# Nanobody variants against an Hpt domain protein from Sedimentisphaera

Target sequence: MGYTENSLLSLDSLSEYCSSPDIVEELVEVFVEDGKYCLQKIAEGLRRKDCPQVRLYAHRIKGSARYIAAEKLSEAASKLENASEQSPCGELSDYHEELKNAFFDVVHYFENSDWKSQLKN

Starting nanobody, numbered sequentially: QVQLQESGGGLVQAGGSLRLSCAASERLGRRWTLGWFRQGPGKEREFAAAINGLVGGTYYADSVKGRFTISRDNDKNTVYLQMNSLKPDDTAVYYCAAINRVSGDDADIAEFWRYWGQGTQVTVSS

Predicted complex (target, then binder):
Amino acid sequence: MGYTENSLLSLDSLSEYCSSPDIVEELVEVFVEDGKYCLQKIAEGLRRKDCPQVRLYAHRIKGSARYIAAEKLSEAASKLENASEQSPCGELSDYHEELKNAFFDVVHYFENSDWKSQLKN
Amino acid sequence: QVQLQESGGGLVQAGGSLRLSCAASERLGRRWTLGWFRQGPGKEREFAAAINGLVGGTYYADSVKGRFTISRDNDKNTVYLQMNSLKPDDTAVYYCAAINRVSGDDADIAEFWRYWGQGTQVTVSS
């Protein structure tokens, strides 16, 4: 039986930027706001059949996911980024749905867990 | 809707200095990255410098490193670009910009920047 960590994300990765709890809280807020913005731009790109826009914002949210070691989110973003280079935009809906689900799993964790109490003083 | 307004542009001789300012119409907060792009005659817009108030990062294009210094005053919602040792190649319209992201990764991708100023002309004579 291997250990099970929260593979959804890592609070330790956020602490590399600062050990102050109030700064970590702001980093989480920026992450959530930026991710929602990226998903909005991806949805817009899909409606307009603008594959370059989908690719660009999938790339951006992939980068944001690395801050918190959100591997599922980063992987979903990478899949959409790669697919937007190889497929018509109309065939990206499954990749888009996977990305949305992975992102909102992270949001759900921040809304429904006691993550702030896990921050070191 | 955030509006950015640049000031401080003008004509200066080579070797001289200028300080650009950019005021934001709303408090963006320390989590926003503020920065400067520039567009010279017949050239594409290029990244110059950026600063994030939350993690304290500053980022510079290689072409301005060591000569330009970016700073911000969060109380005044203002970002500054101190430009020293100016060269004729620095002649450009300078644009203030803002992005809601703390990382400097991909700062040179202009499409990611959410808000833009109207630009201020800097002309460096030989």

All structures and binding outcomes here came from computation, not experiment.

## 1. Arg31Lys and Gly104Phe

In CDR1, Arg31 formed salt bridges with target Glu29 and Glu33 and lay against target Val30, while Gly104 in CDR3 had no stable contact. The variant was predicted to bind more tightly than the starting design and became the reference. Lys31 kept only the Glu29 and Val30 interactions, and Phe104 found no lasting partner, so the contacts did not explain the gain.

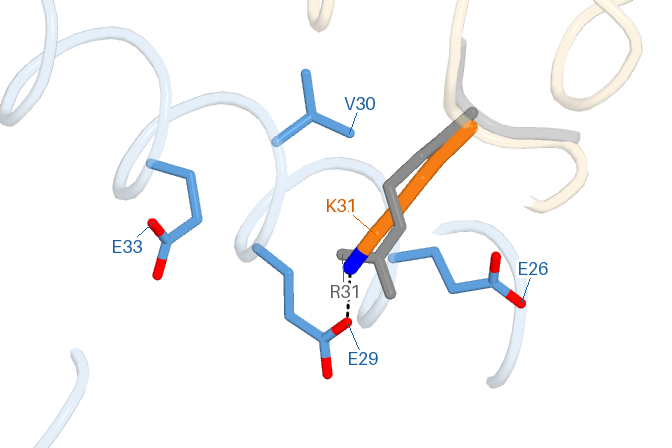
Arg31Lys beside target Glu26, Glu29, Val30 and Glu33, with the old side chain gray, the new one orange and the target blue. Only one of the repeated predictions is pictured each time, with dashes for its possible hydrogen bonds; only those that persist from model to model count as bonds in the text.

## 2. Arg30Gly, Ser103Thr and Phe112Ile

Arg30 in CDR1 paired with target Glu26. In CDR3, Ser103 hydrogen-bonded to target Tyr67, and Phe112 rested on target Leu56, Tyr57 and Arg60. Predicted affinity fell sharply, and no reliable binding pose emerged. Removing a salt bridge and a broad aromatic contact together may have cost too much.

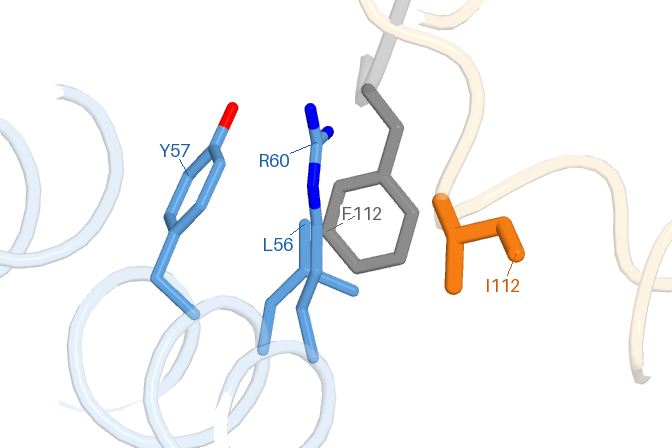
Phe112Ile with target Leu56, Tyr57 and Arg60.

## 3. Ile99Glu and Ile109Pro

Within CDR3, Ile99 leaned on target Arg60, and Ile109 had no consistent partner. The pair was predicted to weaken binding. Glu99 formed a salt bridge with Arg60 but sat near the negative target Asp34, and Pro109 only grazed target Leu56. Binder Ser103 and Asp106 lost their hydrogen bonds to target Tyr67 and His59, while Asn100 and Arg101 gained packing. Proline may have reshaped the loop unfavorably.

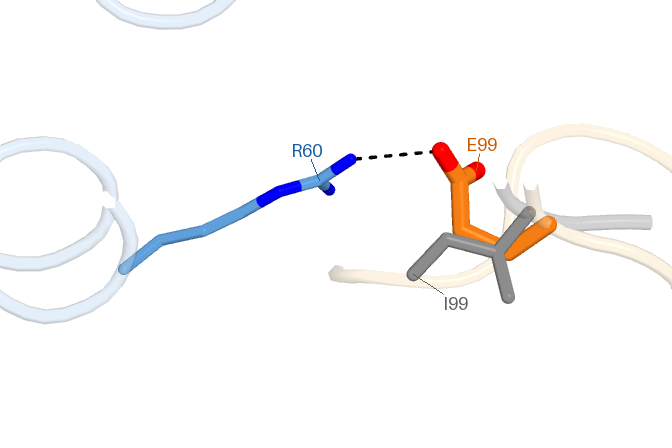
Ile99Glu with target Arg60.

## 4. Leu54Trp and Asn100Pro

Leu54 in CDR2 nestled against target Ile23, Glu26 and Leu27, whereas Asn100 in CDR3 brushed target Val30, Glu33, Asp34 and Arg60. A large predicted loss followed, with no dependable pose. Tryptophan may have been too bulky, or proline may have distorted CDR3.

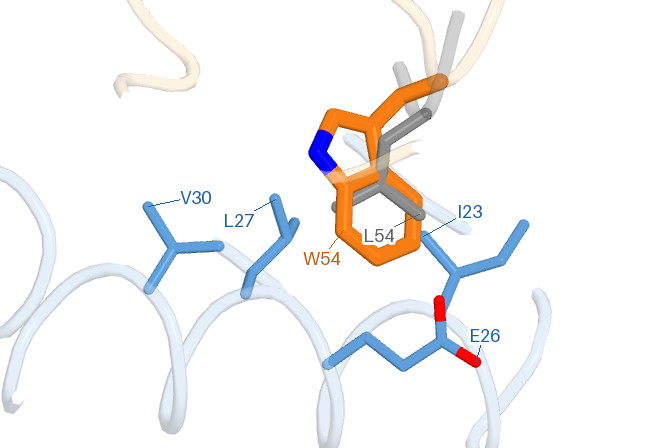
Leu54Trp with target Ile23, Glu26, Leu27 and Val30.

## 5. Arg30Lys, Leu54Phe and Arg114Phe

Arg30 and Leu54 both met target Glu26, through charge and packing respectively, and Arg114 in CDR3 lay against target Tyr37. This variant was predicted to bind far more weakly. Its placement was too uncertain to assign contacts or single out a mutation.

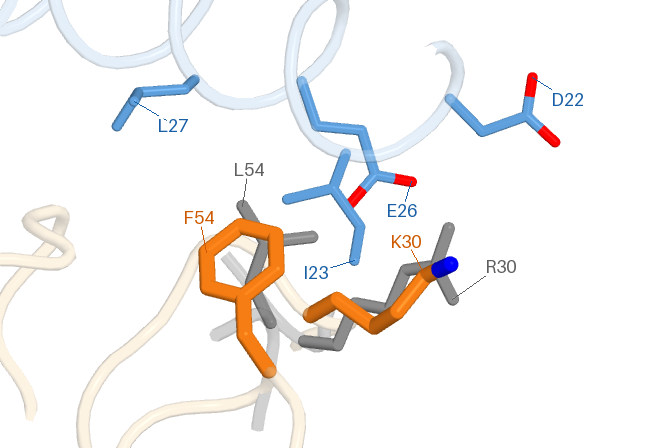
Leu54Phe and Arg30Lys with target Asp22, Ile23, Glu26 and Leu27.

## 6. Lys31Arg, Asn100Tyr and Ser103Phe

Lys31 contacted target Glu29 and Val30, Asn100 touched the target only lightly, and Ser103 engaged target Tyr67. Predicted affinity rose, and this variant became the reference, retaining Phe104. The restored Arg31 bridged to target Glu26 and Glu29, Tyr100 covered target Val30 and Glu33, and Phe103 reached target Leu14, Tyr17, Leu27 and Tyr67. The rings probably buried nonpolar surface that the small polar residues had left open, though no mutation could be credited alone.

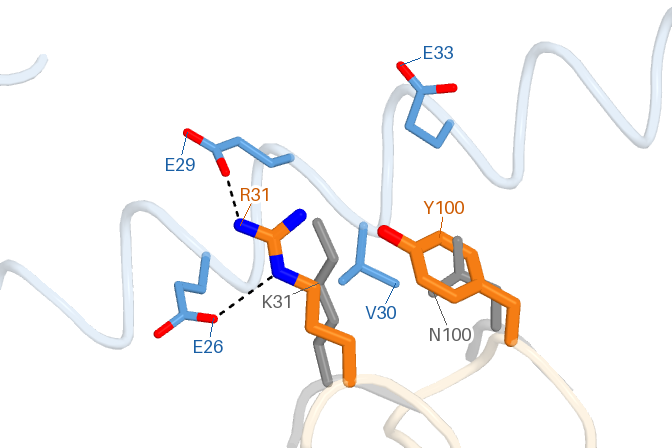
Lys31Arg and Asn100Tyr with target Glu26, Glu29, Val30 and Glu33.

## 7. Leu54Phe and Tyr100Phe

Leu54 sat on target Ile23, Glu26 and Leu27, and Tyr100 on target Val30 and Glu33. These mutations were predicted to weaken binding greatly. Phe54 kept leucine's partners, but Phe100 merely skimmed target Asp34 and Arg60. Despite some new contacts elsewhere, binder Phe103 left target Tyr17 and Asp106 lost its bond to target His59. The tyrosine hydroxyl may have helped seat the ring, or the larger residue 54 may have displaced the loops.

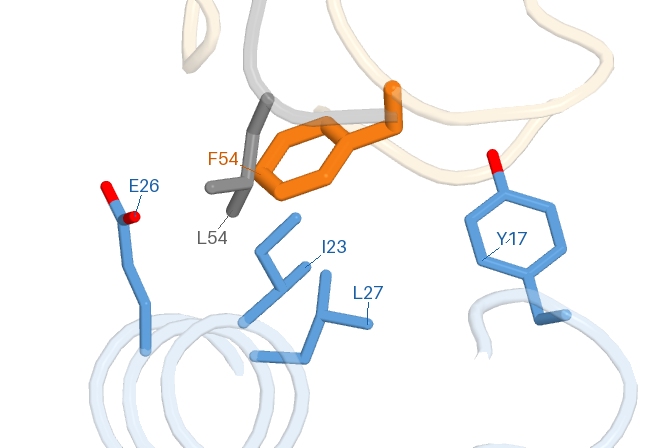
Leu54Phe with target Tyr17, Ile23, Glu26 and Leu27.

## 8. Leu54Phe and Phe112Tyr

Leu54 held target Ile23, Glu26 and Leu27, while Phe112 spanned target Leu56, Tyr57 and Arg60. The result was a predicted loss, and the pose shifted. Phe54 again kept the same neighbors, but Tyr112 now met target Leu56 and His59. Binder Tyr100 left target Val30 and Glu33, and Val102 left target Leu27. Contacts gained elsewhere apparently did not repay that packing.

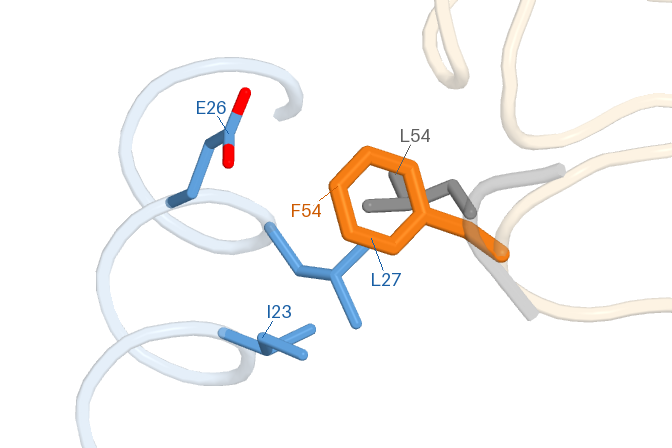
Leu54Phe with target Ile23, Glu26 and Leu27, the old binder laid onto the new pose.

## 9. Phe103Tyr and Asp106Gly

Phe103 lay among target Leu14, Tyr17, Leu27 and Tyr67, and Asp106 in CDR3 hydrogen-bonded to target His59. Predicted affinity dropped steeply. Tyr103 contacted only target Ser64 and Tyr67, and Gly106 held nothing steadily. The hydroxyl may have suited the nonpolar patch poorly, and glycine may have loosened the loop.

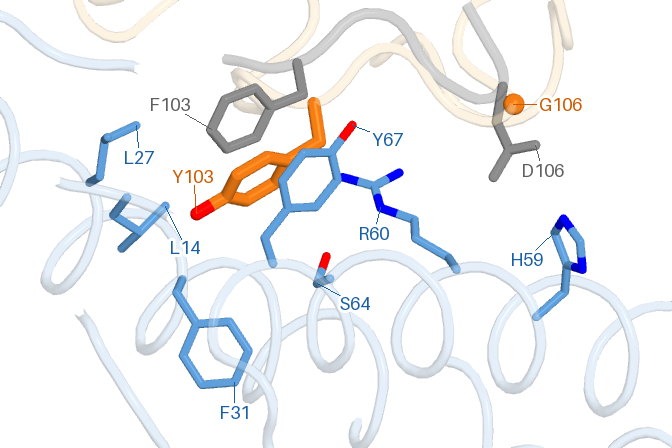
Phe103Tyr and Asp106Gly with target Leu14, Leu27, Phe31, His59, Arg60, Ser64 and Tyr67.

## 10. Phe103His and Asp105Ile

Phe103 covered the patch around target Leu27 and Tyr67, while nearby Asp105 just reached target Gly63 and Tyr67. Predicted binding was essentially unchanged, and the reference stayed. His103 retained only Tyr67, but Ile105 settled against Gly63 and Tyr67. That packing may have offset losses at position 103 and at binder Ile109 and Phe112, which left target Leu56 and Tyr57 respectively.

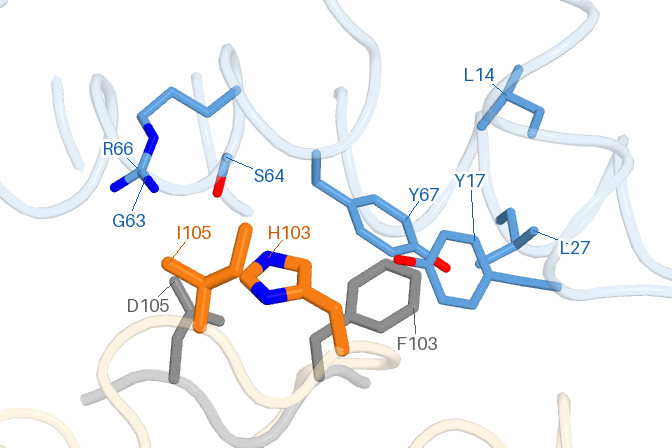
Phe103His and Asp105Ile with target Leu14, Tyr17, Leu27, Gly63, Ser64, Arg66 and Tyr67.

## 11. Leu54Glu and Tyr100Phe

Leu54 adjoined target Ile23, Glu26 and Leu27, and Tyr100 rested on target Val30 and Glu33. The variant was predicted to bind much more weakly and could not be placed with confidence. Glutamate would bring negative charge beside Glu26 and two nonpolar residues, a plausible penalty, though Phe100 could also have contributed.

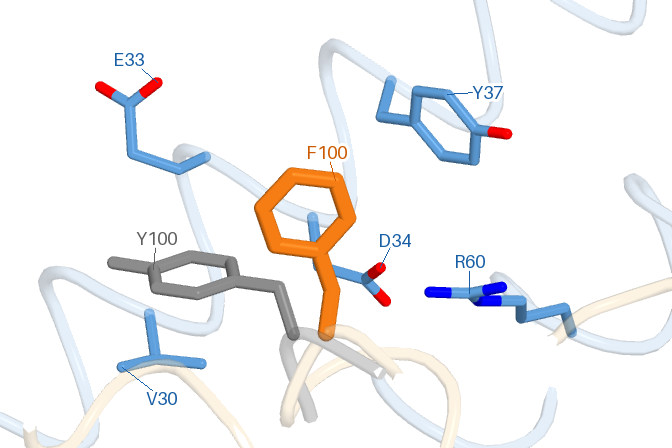
Tyr100Phe with target Val30, Glu33, Asp34, Tyr37 and Arg60, the variant laid onto the earlier design's pose.

## 12. Leu54Lys, Arg101Leu and Phe103Val

Leu54 and Phe103 both packed against target Leu27, and Arg101 in CDR3 paired with target Asp34 while lying against the like-charged target Arg60. The predicted loss was large, and the pose unresolved. Adding charge at a largely nonpolar site, removing a salt bridge and shrinking residue 103 could each have hurt.

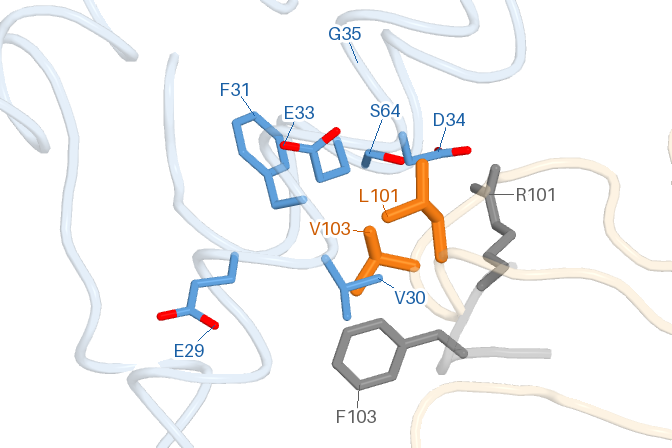
Arg101Leu and Phe103Val with target Glu29, Val30, Phe31, Glu33, Asp34, Gly35 and Ser64, the variant laid onto the earlier design's pose.

## 13. Phe103Pro and Asp106Leu

Phe103 contacted target Leu14, Tyr17, Leu27 and Tyr67, and Asp106 bonded to target His59. Replacing both was predicted to weaken binding severely, leaving no trustworthy pose. Proline probably could not match the ring's reach, and leucine's side chain cannot hydrogen-bond.

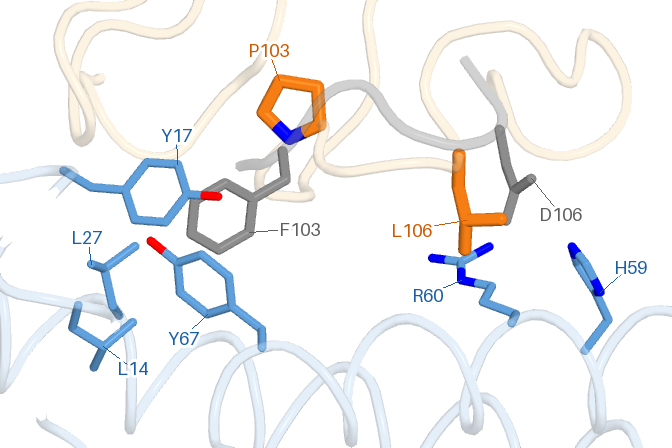
Phe103Pro and Asp106Leu with target Leu14, Tyr17, Leu27, His59, Arg60 and Tyr67.

## 14. Gly57Ser and Ile99Glu

Gly57 in CDR2 had no lasting contact, and Ile99 now only grazed target Arg60. This variant brought a predicted gain and became the reference. Ser57 stayed clear of the target, while Glu99 packed and formed a salt bridge with Arg60, although binder Asp106 lost its bond to target His59. Charge pairing was the likeliest benefit. The loss with Glu99 in variant 3 may have reflected Pro109, the earlier background or the proximity to target Asp34 seen there.

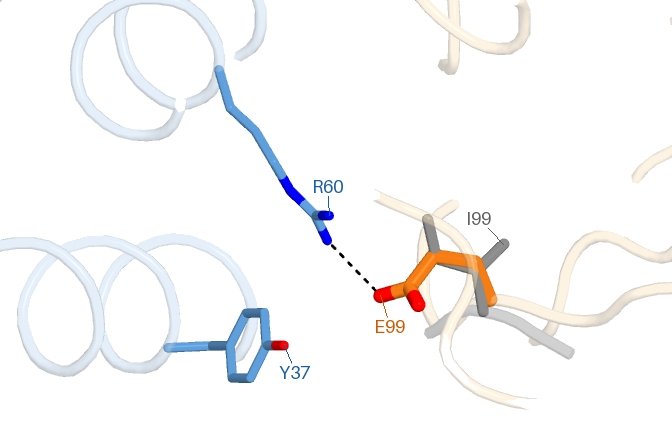
Ile99Glu with target Tyr37 and Arg60.

## 15. Ile109Val and Glu111Asp

Ile109 and Glu111, both in CDR3, leaned on target Leu56. Shortening them lowered predicted affinity. Val109 lost steady contact, Asp111 only brushed target Leu56 and Tyr57, and binder Asp105 lost a hydrogen bond to target Tyr67. Although Tyr100 and Phe103 gained contacts, the longer side chains were probably needed to cover Leu56.

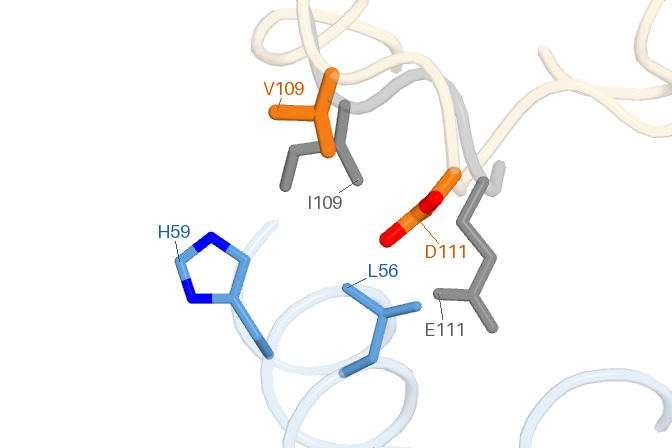
Glu111Asp and Ile109Val with target Leu56 and His59.

## 16. The final design and what the target favors

Variant 14 was the best overall, carrying Gly57Ser, Ile99Glu, Asn100Tyr, Ser103Phe and Gly104Phe. It was predicted to bind far more tightly than the starting design, with a confidently modelled interface.

Final sequence: QVQLQESGGGLVQAGGSLRLSCAASERLGRRWTLGWFRQGPGKEREFAAAINGLVGSTYYADSVKGRFTISRDNDKNTVYLQMNSLKPDDTAVYYCAAEYRVFFDDADIAEFWRYWGQGTQVTVSS

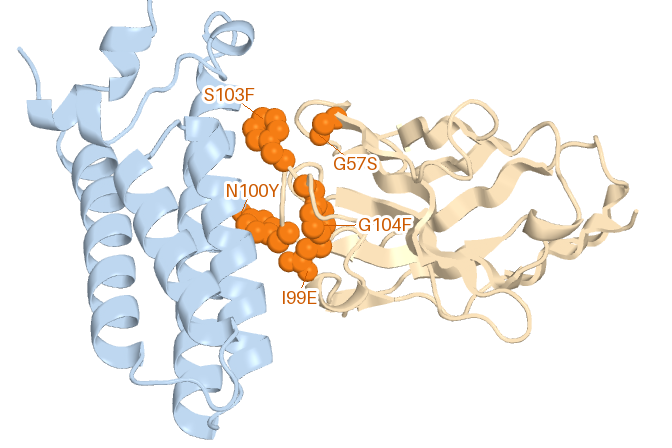
The final complex, with the target pale blue, the binder pale orange and side chains that differ from the start as orange spheres.

The predictions favored nonpolar coverage of the target's helices: binder Leu54 on target Ile23 and Leu27, Val55 and Val102 also on Leu27, Tyr100 on target Val30 and Glu33, and Phe103 on target Leu14, Leu27 and Tyr67. Around target Leu56, they favored the length of binder Ile109 and Glu111 and the ring of Phe112.

Complementary charges completed the modelled interface. Binder Arg30 and Arg31 met target Glu26, with Arg31 also reaching Glu29, while binder Glu99 and Asp105 paired with target Arg60 and Arg66.

The predictions disfavored aromatic or charged residues at binder position 54, phenylalanine at 100, proline in CDR3 and shorter side chains facing target Leu56. Every variant combined mutations, so these position-by-position preferences remained inferences.